# Designing a minibinder for bacteriophage HK97-gp10

The target is the tail component HK97-gp10, from Bacillota.

Target sequence: MGRGGRVDLRQLKAFERKLAKLASGDFERFCEAAAKELAARLLGKVIRRTPVDDGTLRRGWTAKTHAEAESGSSKNAKEYAESLGVQKQGNVYELTVINPVEYAQYVEFGHRTRNHQGWKNGLFMMTISADEVEQQAPVILERKLFEMLRESFDGD

Starting binder: QFYLVLTLQPDPDTAPEEEREAALRAEMARVREEYERRGPGGVTMERVMRRAARVLARLIPVTPEIRVELVPRADQ

Predicted structure:
């Protein structure tokens, strides 16, 4: 029926062997890569939701310190996410994204106005972005699995 | 000074490794049966890889839960 990408029995058996290795041993690498992929998606979303102002808060999402956020240049969110460590504790894979800018929490969750007469609602940049990524995670993870299988099989 | 912690946690109902391996073998057996039925032109490696990825995605021991938490940095 189909024409392109024909498969023969040797290719199927080779792929089955690679699947067995992935299922039995390489799953930790998938979980680490998945954490970084989800983090990259999260960073992209949260940065776009963060007010620009002087740029400090936005740069904070890809900075390790407040000083770096103030004076540094913008970093690529995907590359920054790839640089983050993934910690395994039992079956939990944890990746931490920090904004070191001291006032980030007030922008996220809200704060009292300067005249102390009212309340300014939070923007929930992190919260909304996390919800979106979590909802998209099944599709993102399936796509990442396909990409990893293709790279492994093609030898790229 | 709050932090966002992205945590990937396994779904409590995630299948054990042996069950995942069995499910993959079963899917590959179905692919092989289709190959024998349709011949080489009826099955592509892209389709095979997509089927495998779909099985793994349903049986991943990590169904990611992304938690936005306020985590004070106590000593670091």
């Amino acid at each position: 029926m189909g024409r392109g990408g024909r498969v023969d029995l040797r290719q199927l058996k080779a792929f089955e062997r690679k699947l067995a290795k992935l299922a039995s041993g390489d799953f930790e690498r998938f979980c680490e890569a998945a954490a970084k992929e989800l983090a990259a998606r999260l960073l992209g979303k949260v940065i776009r939701r963060t007010p620009v102002d002087d740029g400090t808060l936005r740069r904070g999402w890809t900075a390790k310190t407040h000083a770096e956020a103030e004076s540094g240049s913008s970093k690529n969110a995907k590359e920054y996410a790839e640089s983050l460590g993934v910690q395994k504790q039992g079956n939990v894979y944890e990746l931490t994204v920090i904004n070191p800018v001291e006032y980030a929490q007030y922008v996220e969750f809200g704060h009292r106005t300067r005249n102390h007469q009212g309340w300014k609602n939070g923007l929930f940049m992190m919260t909304i972005s996390a919800d979106e990524v979590e909802q998209q995670a099944p599709v993102i993870l399936e796509r990442k699995l396909f990409e990893m299988l293709r790279e492994s099989f093609d030898g790229d | 000074q709050f932090y966002l912690v992205l945590t990937l946690q396994p779904d409590p109902d995630t299948a054990p490794e042996e069950e995942r391996e069995a499910a993959l073998r079963a899917e590959m057996a179905r692919v092989r049966e289709e190959y024998e039925r349709r011949g080489p032109g009826g099955v592509t490696m892209e389709r095979v890889m997509r089927r495998a990825a779909r099985v793994l995605a349903r049986l991943i021991p990590v169904t990611p839960e992304i938690r936005v938490e306020l985590v004070p940095r106590a000593d670091q």

Every structure and outcome here is a model's prediction, not a laboratory measurement.

## Arg32 to Lys, Pro40 to Leu, Leu56 to Tyr, Glu65 to Ile

Problem: The binder's helical Arg32 forms a salt bridge with target Glu16, and its Leu56 rests against target Leu145. True or false: this variant is predicted to bind less tightly than the starting design.

Solution: True. The model cannot place it reliably, so the cause is unclear.

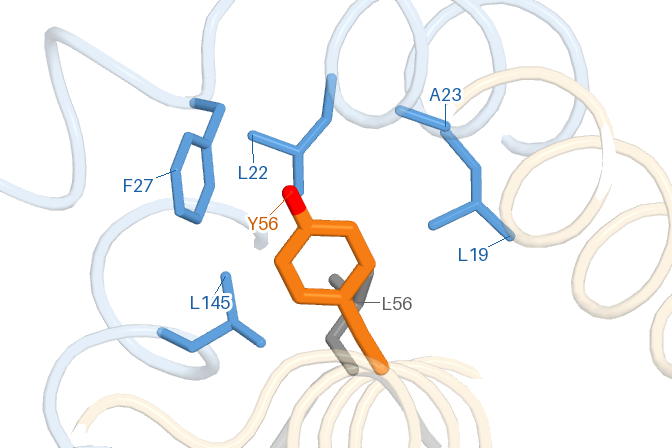
Leu56 to Tyr near target Phe27 and Leu145, with the old side chain gray, the new orange and target residues blue. In every panel, a dashed line is a polar contact in that particular model; the discussion ignores those that don't recur across predictions.

## Leu4 to Ile, Leu70 to Ala

Problem: Binder Leu4 pairs its backbone with target Val97, while Leu70 contacts target Phe109. What do these substitutions do to predicted affinity?

Solution: Nothing meaningful. Ile4 preserves the pairing and Ala70 still reaches Phe109, which may explain the tolerance.

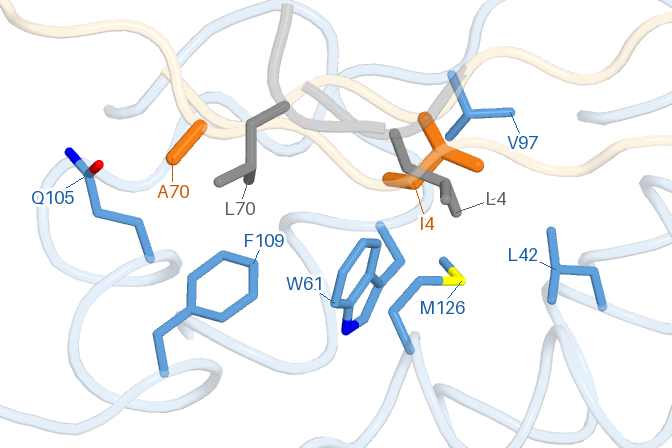
Leu4 to Ile and Leu70 to Ala near target Val97 and Phe109.

## Tyr3 to Met, Ala52 to Arg, Leu56 to Val, Ile66 to Asp

Problem: The old residues touch largely nonpolar target surfaces, including Phe15 at binder position 52 and Val133 at 66. Is the prediction stronger, weaker or unchanged binding?

Solution: Much weaker, with no dependable pose. Burying charges at 52 and 66 is a plausible cause.

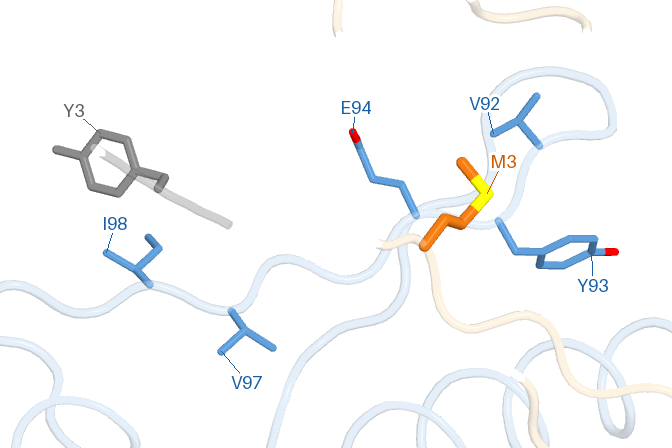
Tyr3 to Met, overlaid on the earlier pose, near target Ile98.

## Leu8 to His, Gly41 to Arg

Problem: Binder Leu8, on the first strand, contacts target Ala35 and Leu38; Gly41 grazes target Arg6. Would predicted binding be unaffected?

Solution: Yes, essentially. His8 keeps Ala35 but loses backbone pairing with target Tyr93, and Arg41 approaches the like-charged Arg6. Gains elsewhere may compensate.

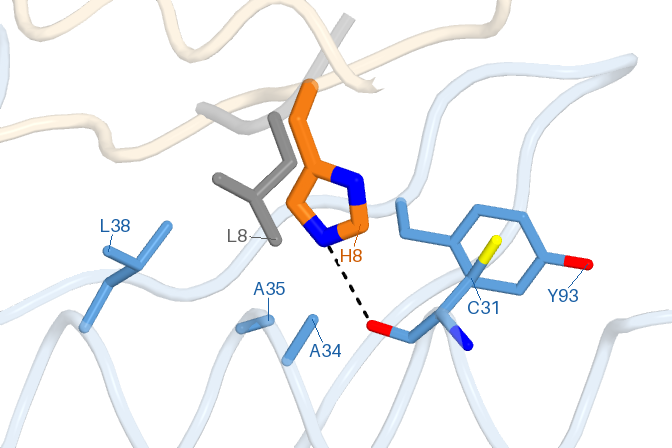
Leu8 to His near target Ala35, Leu38 and Tyr93.

## Ala53 to Leu, Leu70 to Arg

Problem: Binder Ala53 faces target Leu145 and Phe146, and Leu70 meets Phe109. Would this variant be a step backward?

Solution: Yes, predicted binding worsens. Without a trustworthy pose, neither substitution can be singled out.

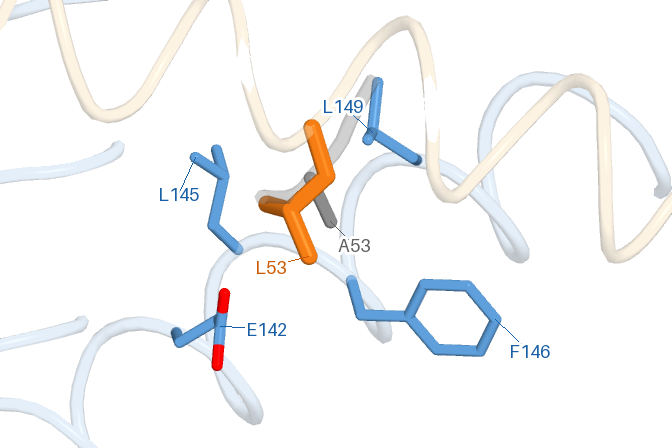
Ala53 to Leu near target Leu145 and Phe146.

## Gln1 to Lys, Leu6 to Tyr, Arg54 to Ile, Leu56 to Phe

Problem: Binder Leu6 pairs with target Leu95, Arg54 forms a salt bridge with Glu142, and Leu56 touches Leu145. Hypothetically, would this variant bind worse or better?

Solution: Worse, the model predicts. Both new rings find additional hydrophobic partners, but the salt bridge disappears. That loss or crowding could outweigh the gains.

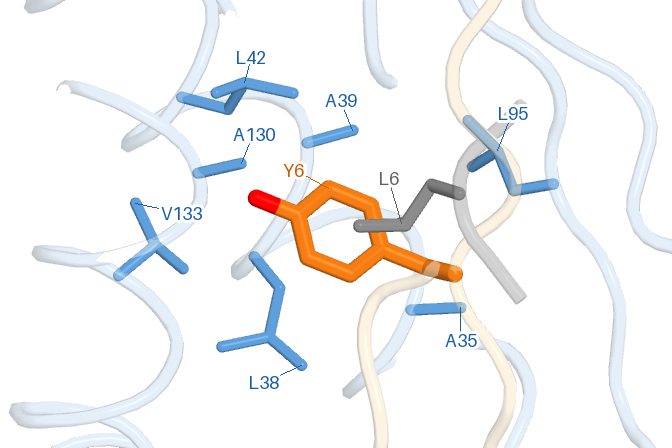
Leu6 to Tyr near target Leu38, Leu42 and Val133.

## Thr7 to Ser, Pro12 to Leu, Tyr35 to Met, Val43 to Leu

Problem: Binder Tyr35 covers target Val7, Asp8 and Leu9, and Val43 pairs with Val7. Thr7 and Pro12 make little contact. True or false: predicted binding is less tight than the running best's.

Solution: False; it is tighter, and this variant becomes the running best. Binder Leu8 and Pro10 gain target Cys31, yet Met35 and Leu43 touch less than their predecessors, so the contacts offer no clear explanation.

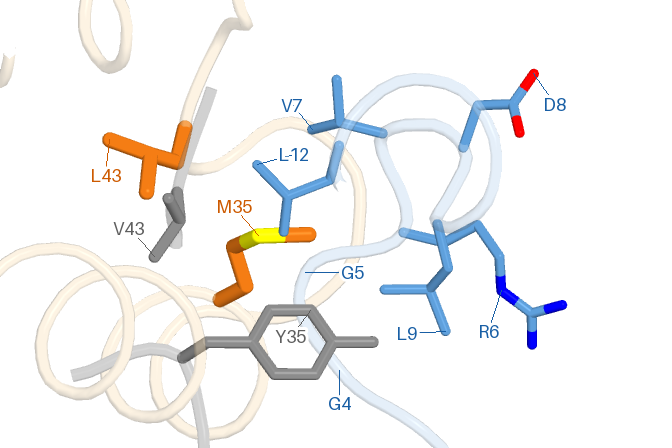
Tyr35 to Met and Val43 to Leu near target Val7, Asp8 and Leu9.

## Gly39 to Thr, Ala53 to Trp

Problem: Binder Gly39 lies off the interface, while Ala53 faces target Leu145 and Phe146. What happens to predicted affinity?

Solution: It holds steady. Trp53 keeps both partners and hydrogen-bonds to target Glu142, perhaps offsetting the salt bridge that binder Arg54 loses. Bulk evidently can fit here.

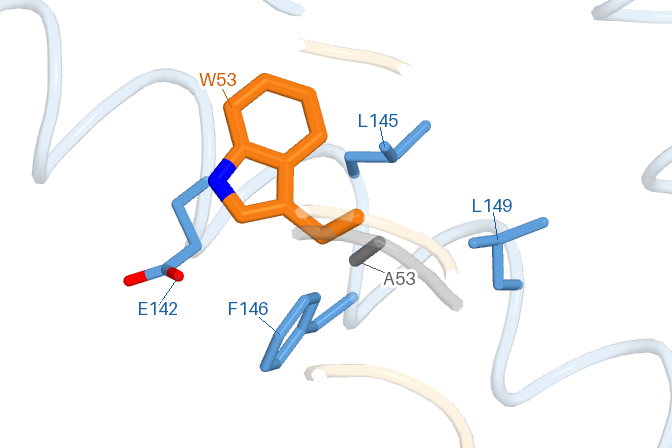
Ala53 to Trp near target Glu142, Leu145 and Phe146.

## Arg20 to Ile, Glu21 to Asp, Met28 to Phe, Arg54 to Leu

Problem: Binder Arg20 hydrogen-bonds to the backbone of target Ala23 and Ser24, Met28 lies against Phe15 and Leu19, and Arg54 pairs with Glu142. Which bin fits: stronger, weaker or no change?

Solution: A weaker predicted binder. Phe28 retains methionine's partners, but Ile20 and Leu54 cannot make the arginines' polar bonds, a likely cost.

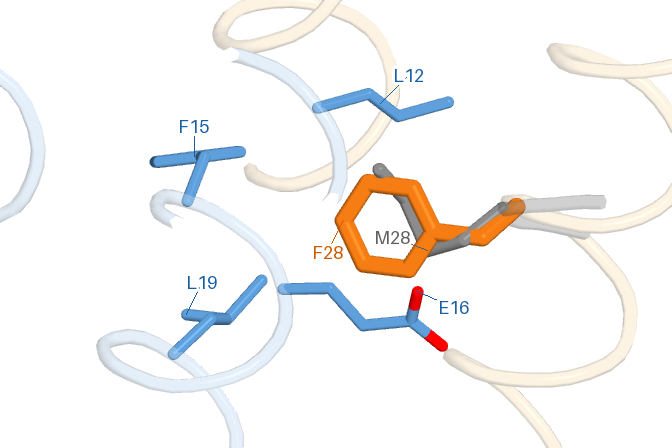
Met28 to Phe near target Phe15 and Leu19, with the old binder overlaid on the new pose.

## Leu12 to Pro, Ile60 to Leu

Problem: In the binder's loops, Leu12 brushes target Gly25 and Asn91, and Ile60 contacts Phe27. Would this pair leave binding unaffected?

Solution: No, predicted binding drops. Leu60 adds target Phe30, but Pro12 makes no lasting contact and binder Pro10 loses target Cys31. Leucine at 12 may help seat the neighboring strand, though it is not tested alone.

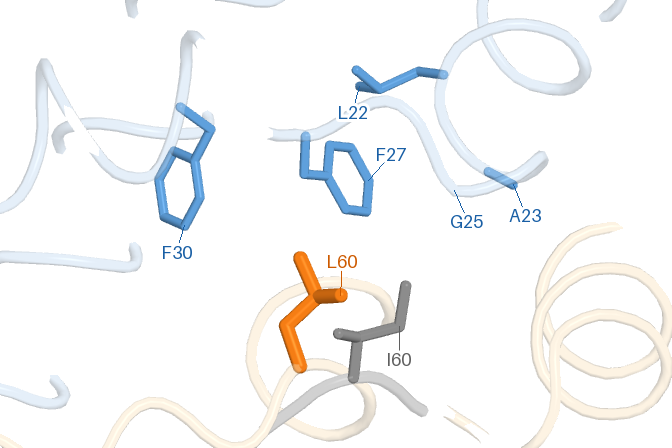
Ile60 to Leu near target Phe27 and Phe30.

## Ser7 to Thr, Gln9 to Asn, Pro10 to Arg, Met49 to Gln

Problem: Binder Gln9 and Pro10 contact target residues 91 to 93, while Met49 nestles among Phe15, Phe146 and Phe153. Is this variant a step backward?

Solution: Yes, a large one in the prediction. Asn9 and Arg10 leave that stretch, and Gln49 loses Phe153. A polar amide probably suits this aromatic cluster poorly.

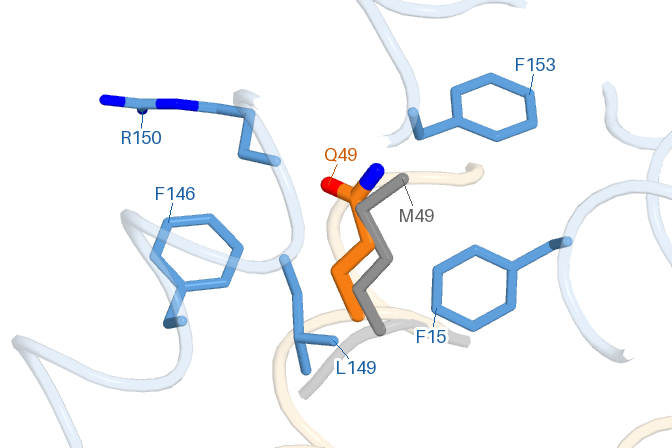
Met49 to Gln near target Phe15, Phe146 and Phe153.

## Leu4 to Gly, Met35 to Tyr, Glu36 to Arg, Ile66 to Phe

Problem: Binder Leu4 and Ile66 both touch target Leu42, Met35 meets Val7, and Glu36 has no steady partner. Would this variant bind worse or better?

Solution: Neither, by prediction. Gly4 still pairs with target Val97, Phe66 keeps isoleucine's partners, and Tyr35 regains Asp8 and Leu9. Backbone pairing may matter more than side-chain packing at position 4.

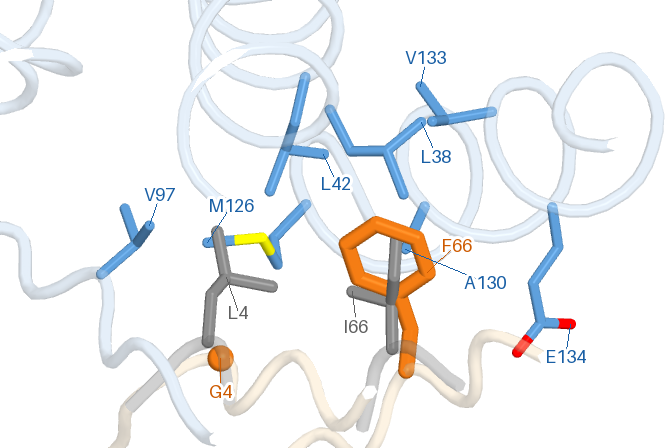
Ile66 to Phe and Leu4 to Gly near target Leu42, Val97 and Val133.

## Val5 to Glu, Gln9 to Val, Ala52 to Leu, Arg73 to Gln

Problem: Binder Val5 touches target Glu94, Gln9 touches Val92, and Ala52 faces Phe15 and Leu19. True or false: this variant is predicted to bind less tightly.

Solution: False; it is roughly equal. Val9 keeps Val92 and Leu52 keeps Phe15. Glu5 sits near the like-charged Glu94, where water may soften the repulsion.

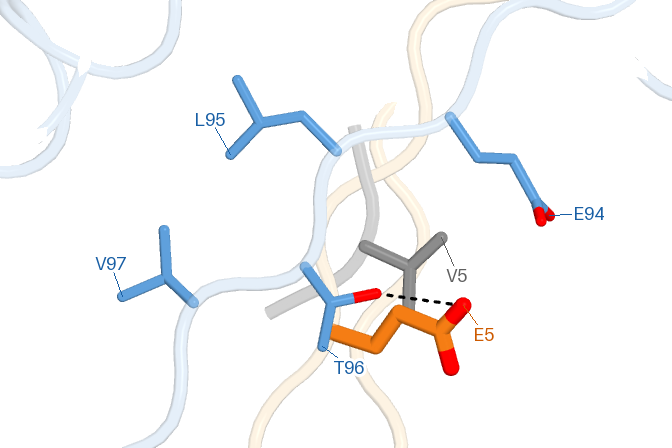
Val5 to Glu near target Glu94 and Thr96.

## Phe2 to Leu, Leu4 to Asp, Leu8 to Ser, Met45 to Ile

Problem: Binder Phe2 contacts target Phe109, Leu4 and Leu8 pair with Val97 and Tyr93, and Met45 touches Val7, Phe15 and Phe153. What happens to predicted affinity?

Solution: It falls sharply. The pose shifts, all three new strand residues disengage, and Ile45 loses Val7 and Phe15. Stripping several hydrophobic anchors together probably unseats the strand.

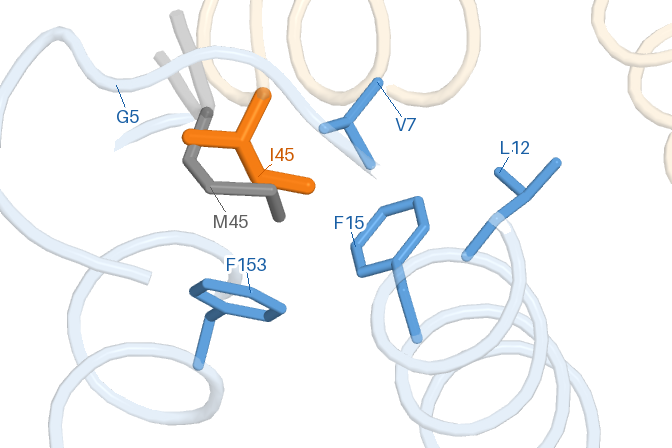
Met45 to Ile near target Val7, Phe15 and Phe153.

## Arg32 to Lys, Leu43 to Gln, Met45 to Asn, Arg54 to Lys

Problem: The binder's arginines pair with target Glu16 and Glu142, Leu43 skims Val7, and Met45 lies by Phe15 and Phe153. Stronger, weaker or no change?

Solution: A far weaker predicted binder, with no reliable placement. The lysines preserve charge, so polar Asn45 in a hydrophobic site is the likelier suspect.

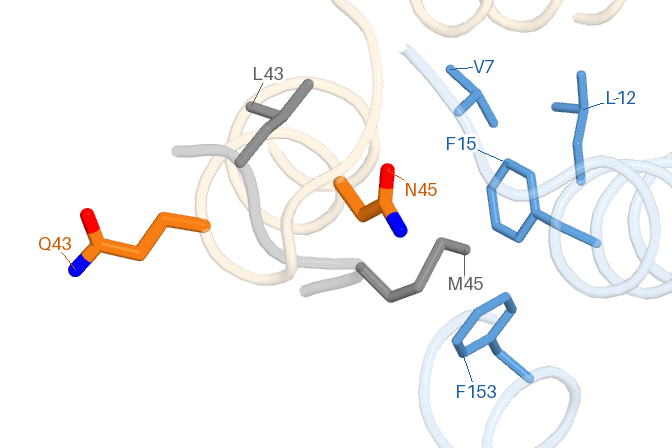
Met45 to Asn and Leu43 to Gln near target Val7, Phe15 and Phe153.

## Leu8 to Tyr, Gln9 to Leu, Glu17 to Arg, Val48 to Ser

Problem: Binder Leu8 sits against target Cys31 and Ala35, Gln9 against Val92, Glu17 against Ser24, and Val48 against Phe15. Would binding be unaffected?

Solution: No, it is predicted to drop steeply. The strand slides, bringing Tyr8 to target Leu42 and Val97 and Leu9 to Glu94. Tyrosine may be too large for the original site.

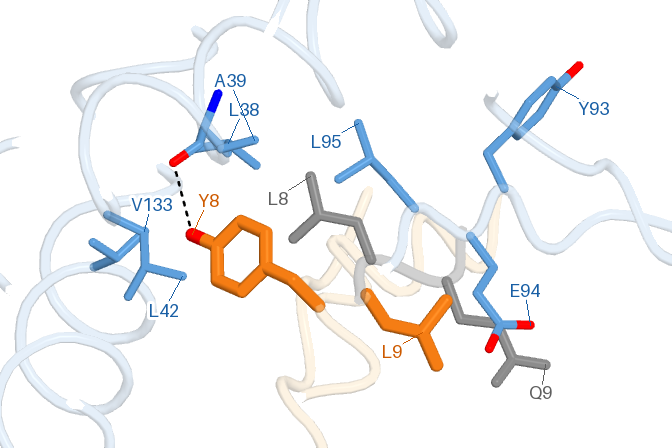
Leu8 to Tyr and Gln9 to Leu near target Leu42 and Glu94, with the old binder overlaid on the new pose.

## Ala57 to Leu, Ile66 to Leu

Problem: Binder Ala57, on the second helix, only just reaches target Leu145. Ile66, on the second strand, contacts Leu42, Ala130, Val133 and Glu134. Is this a step backward?

Solution: No, it is a large predicted step forward and becomes the running best. Leu57 reaches target Phe30, Leu141, Glu142 and Leu145, apparently filling a mostly hydrophobic gap. Leu66 keeps the same neighbors, though its contribution is not isolated.

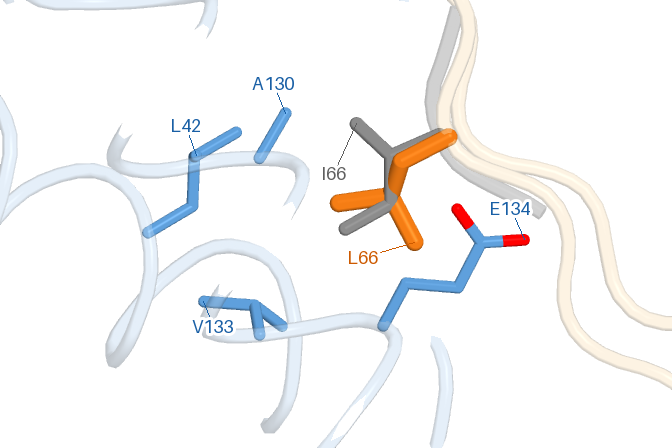
Ile66 to Leu near target Leu42, Ala130, Val133 and Glu134.

## Tyr3 to His, Met45 to Arg, Leu57 to Ala, Val62 to Ile

Problem: Binder Tyr3 touches target Ile98, Met45 touches Val7 and Phe15, and Leu57 and Val62 share Leu141. Would this variant bind worse or better?

Solution: Worse, as modelled. Ala57 loses its contacts, and Arg45 trades Val7 and Phe15 for a salt bridge with target Asp154. The new charge pair seemingly cannot repay the lost packing.

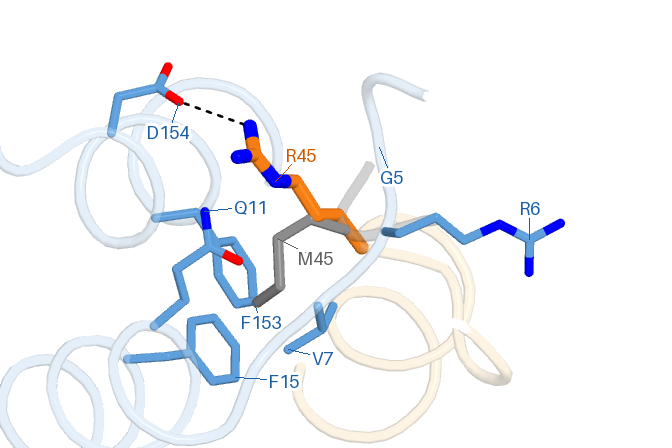
Met45 to Arg near target Phe15, Phe153 and Asp154.

## Glu17 to Arg, Leu56 to Glu

Problem: Binder Glu17 touches target Ser24, while Leu56 sits among Leu22, Ala23, Phe27 and Leu145. True or false: predicted binding is less tight than the running best's.

Solution: True, by a wide margin, and no credible pose emerges. Burying glutamate in this nonpolar pocket is probably costly, although Arg17 may share the blame.

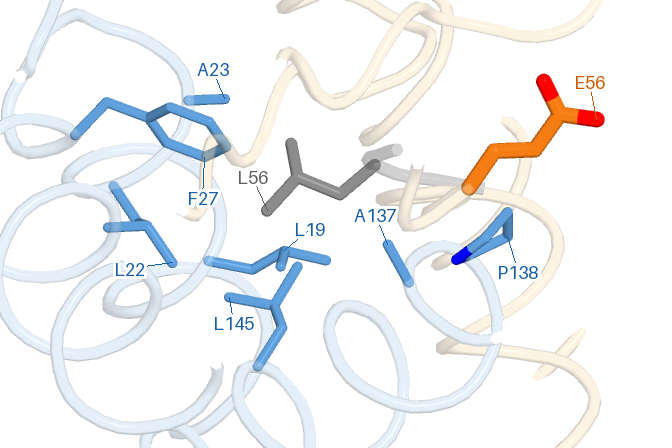
Leu56 to Glu, overlaid on the earlier pose, near target Leu22, Phe27 and Leu145.

## What the predictions favor

The best design carries Thr7 to Ser, Pro12 to Leu, Tyr35 to Met, Val43 to Leu, Ala57 to Leu and Ile66 to Leu. It is predicted to bind far better than the start, with a confidently modelled interface.

Final binder: QFYLVLSLQPDLDTAPEEEREAALRAEMARVREEMERRGPGGLTMERVMRRAARVLLRLIPVTPELRVELVPRADQ

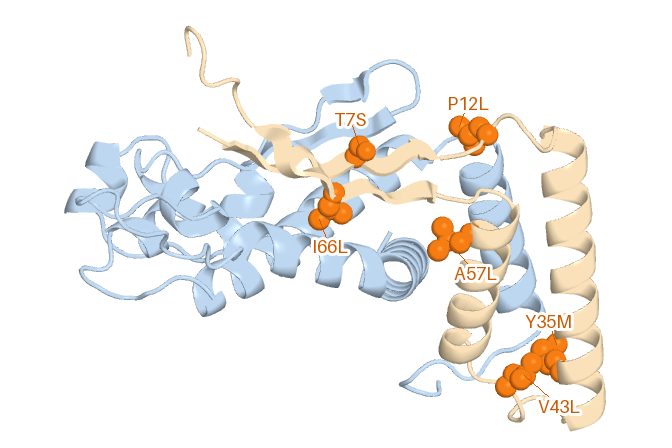
The final complex, with the target pale blue, the binder pale orange and changed side chains as orange spheres.

The predictions favor a binder strand whose positions 4, 6 and 8 pair with target Val97, Leu95 and Tyr93, flanked by Phe2 and Pro10. Along the second helix, they favor flexible hydrophobic Met45 and Met49 against target Phe15 and its aromatic neighbors, and leucines at 56 and 57 beside target Phe27, Phe30 and Leu145. Binder position 66 suits a sizable nonpolar side chain, while Arg20, Arg32 and Arg54 supply polar bonds.

Binder positions 5 and 53 can tolerate quite different side chains. The predictions argue against charged or polar residues at 45, 49, 52, 56 and 66, aromatic rings at 56, and substitutions that shift the first strand. Because substitutions come in groups, each single-position preference remains an inference.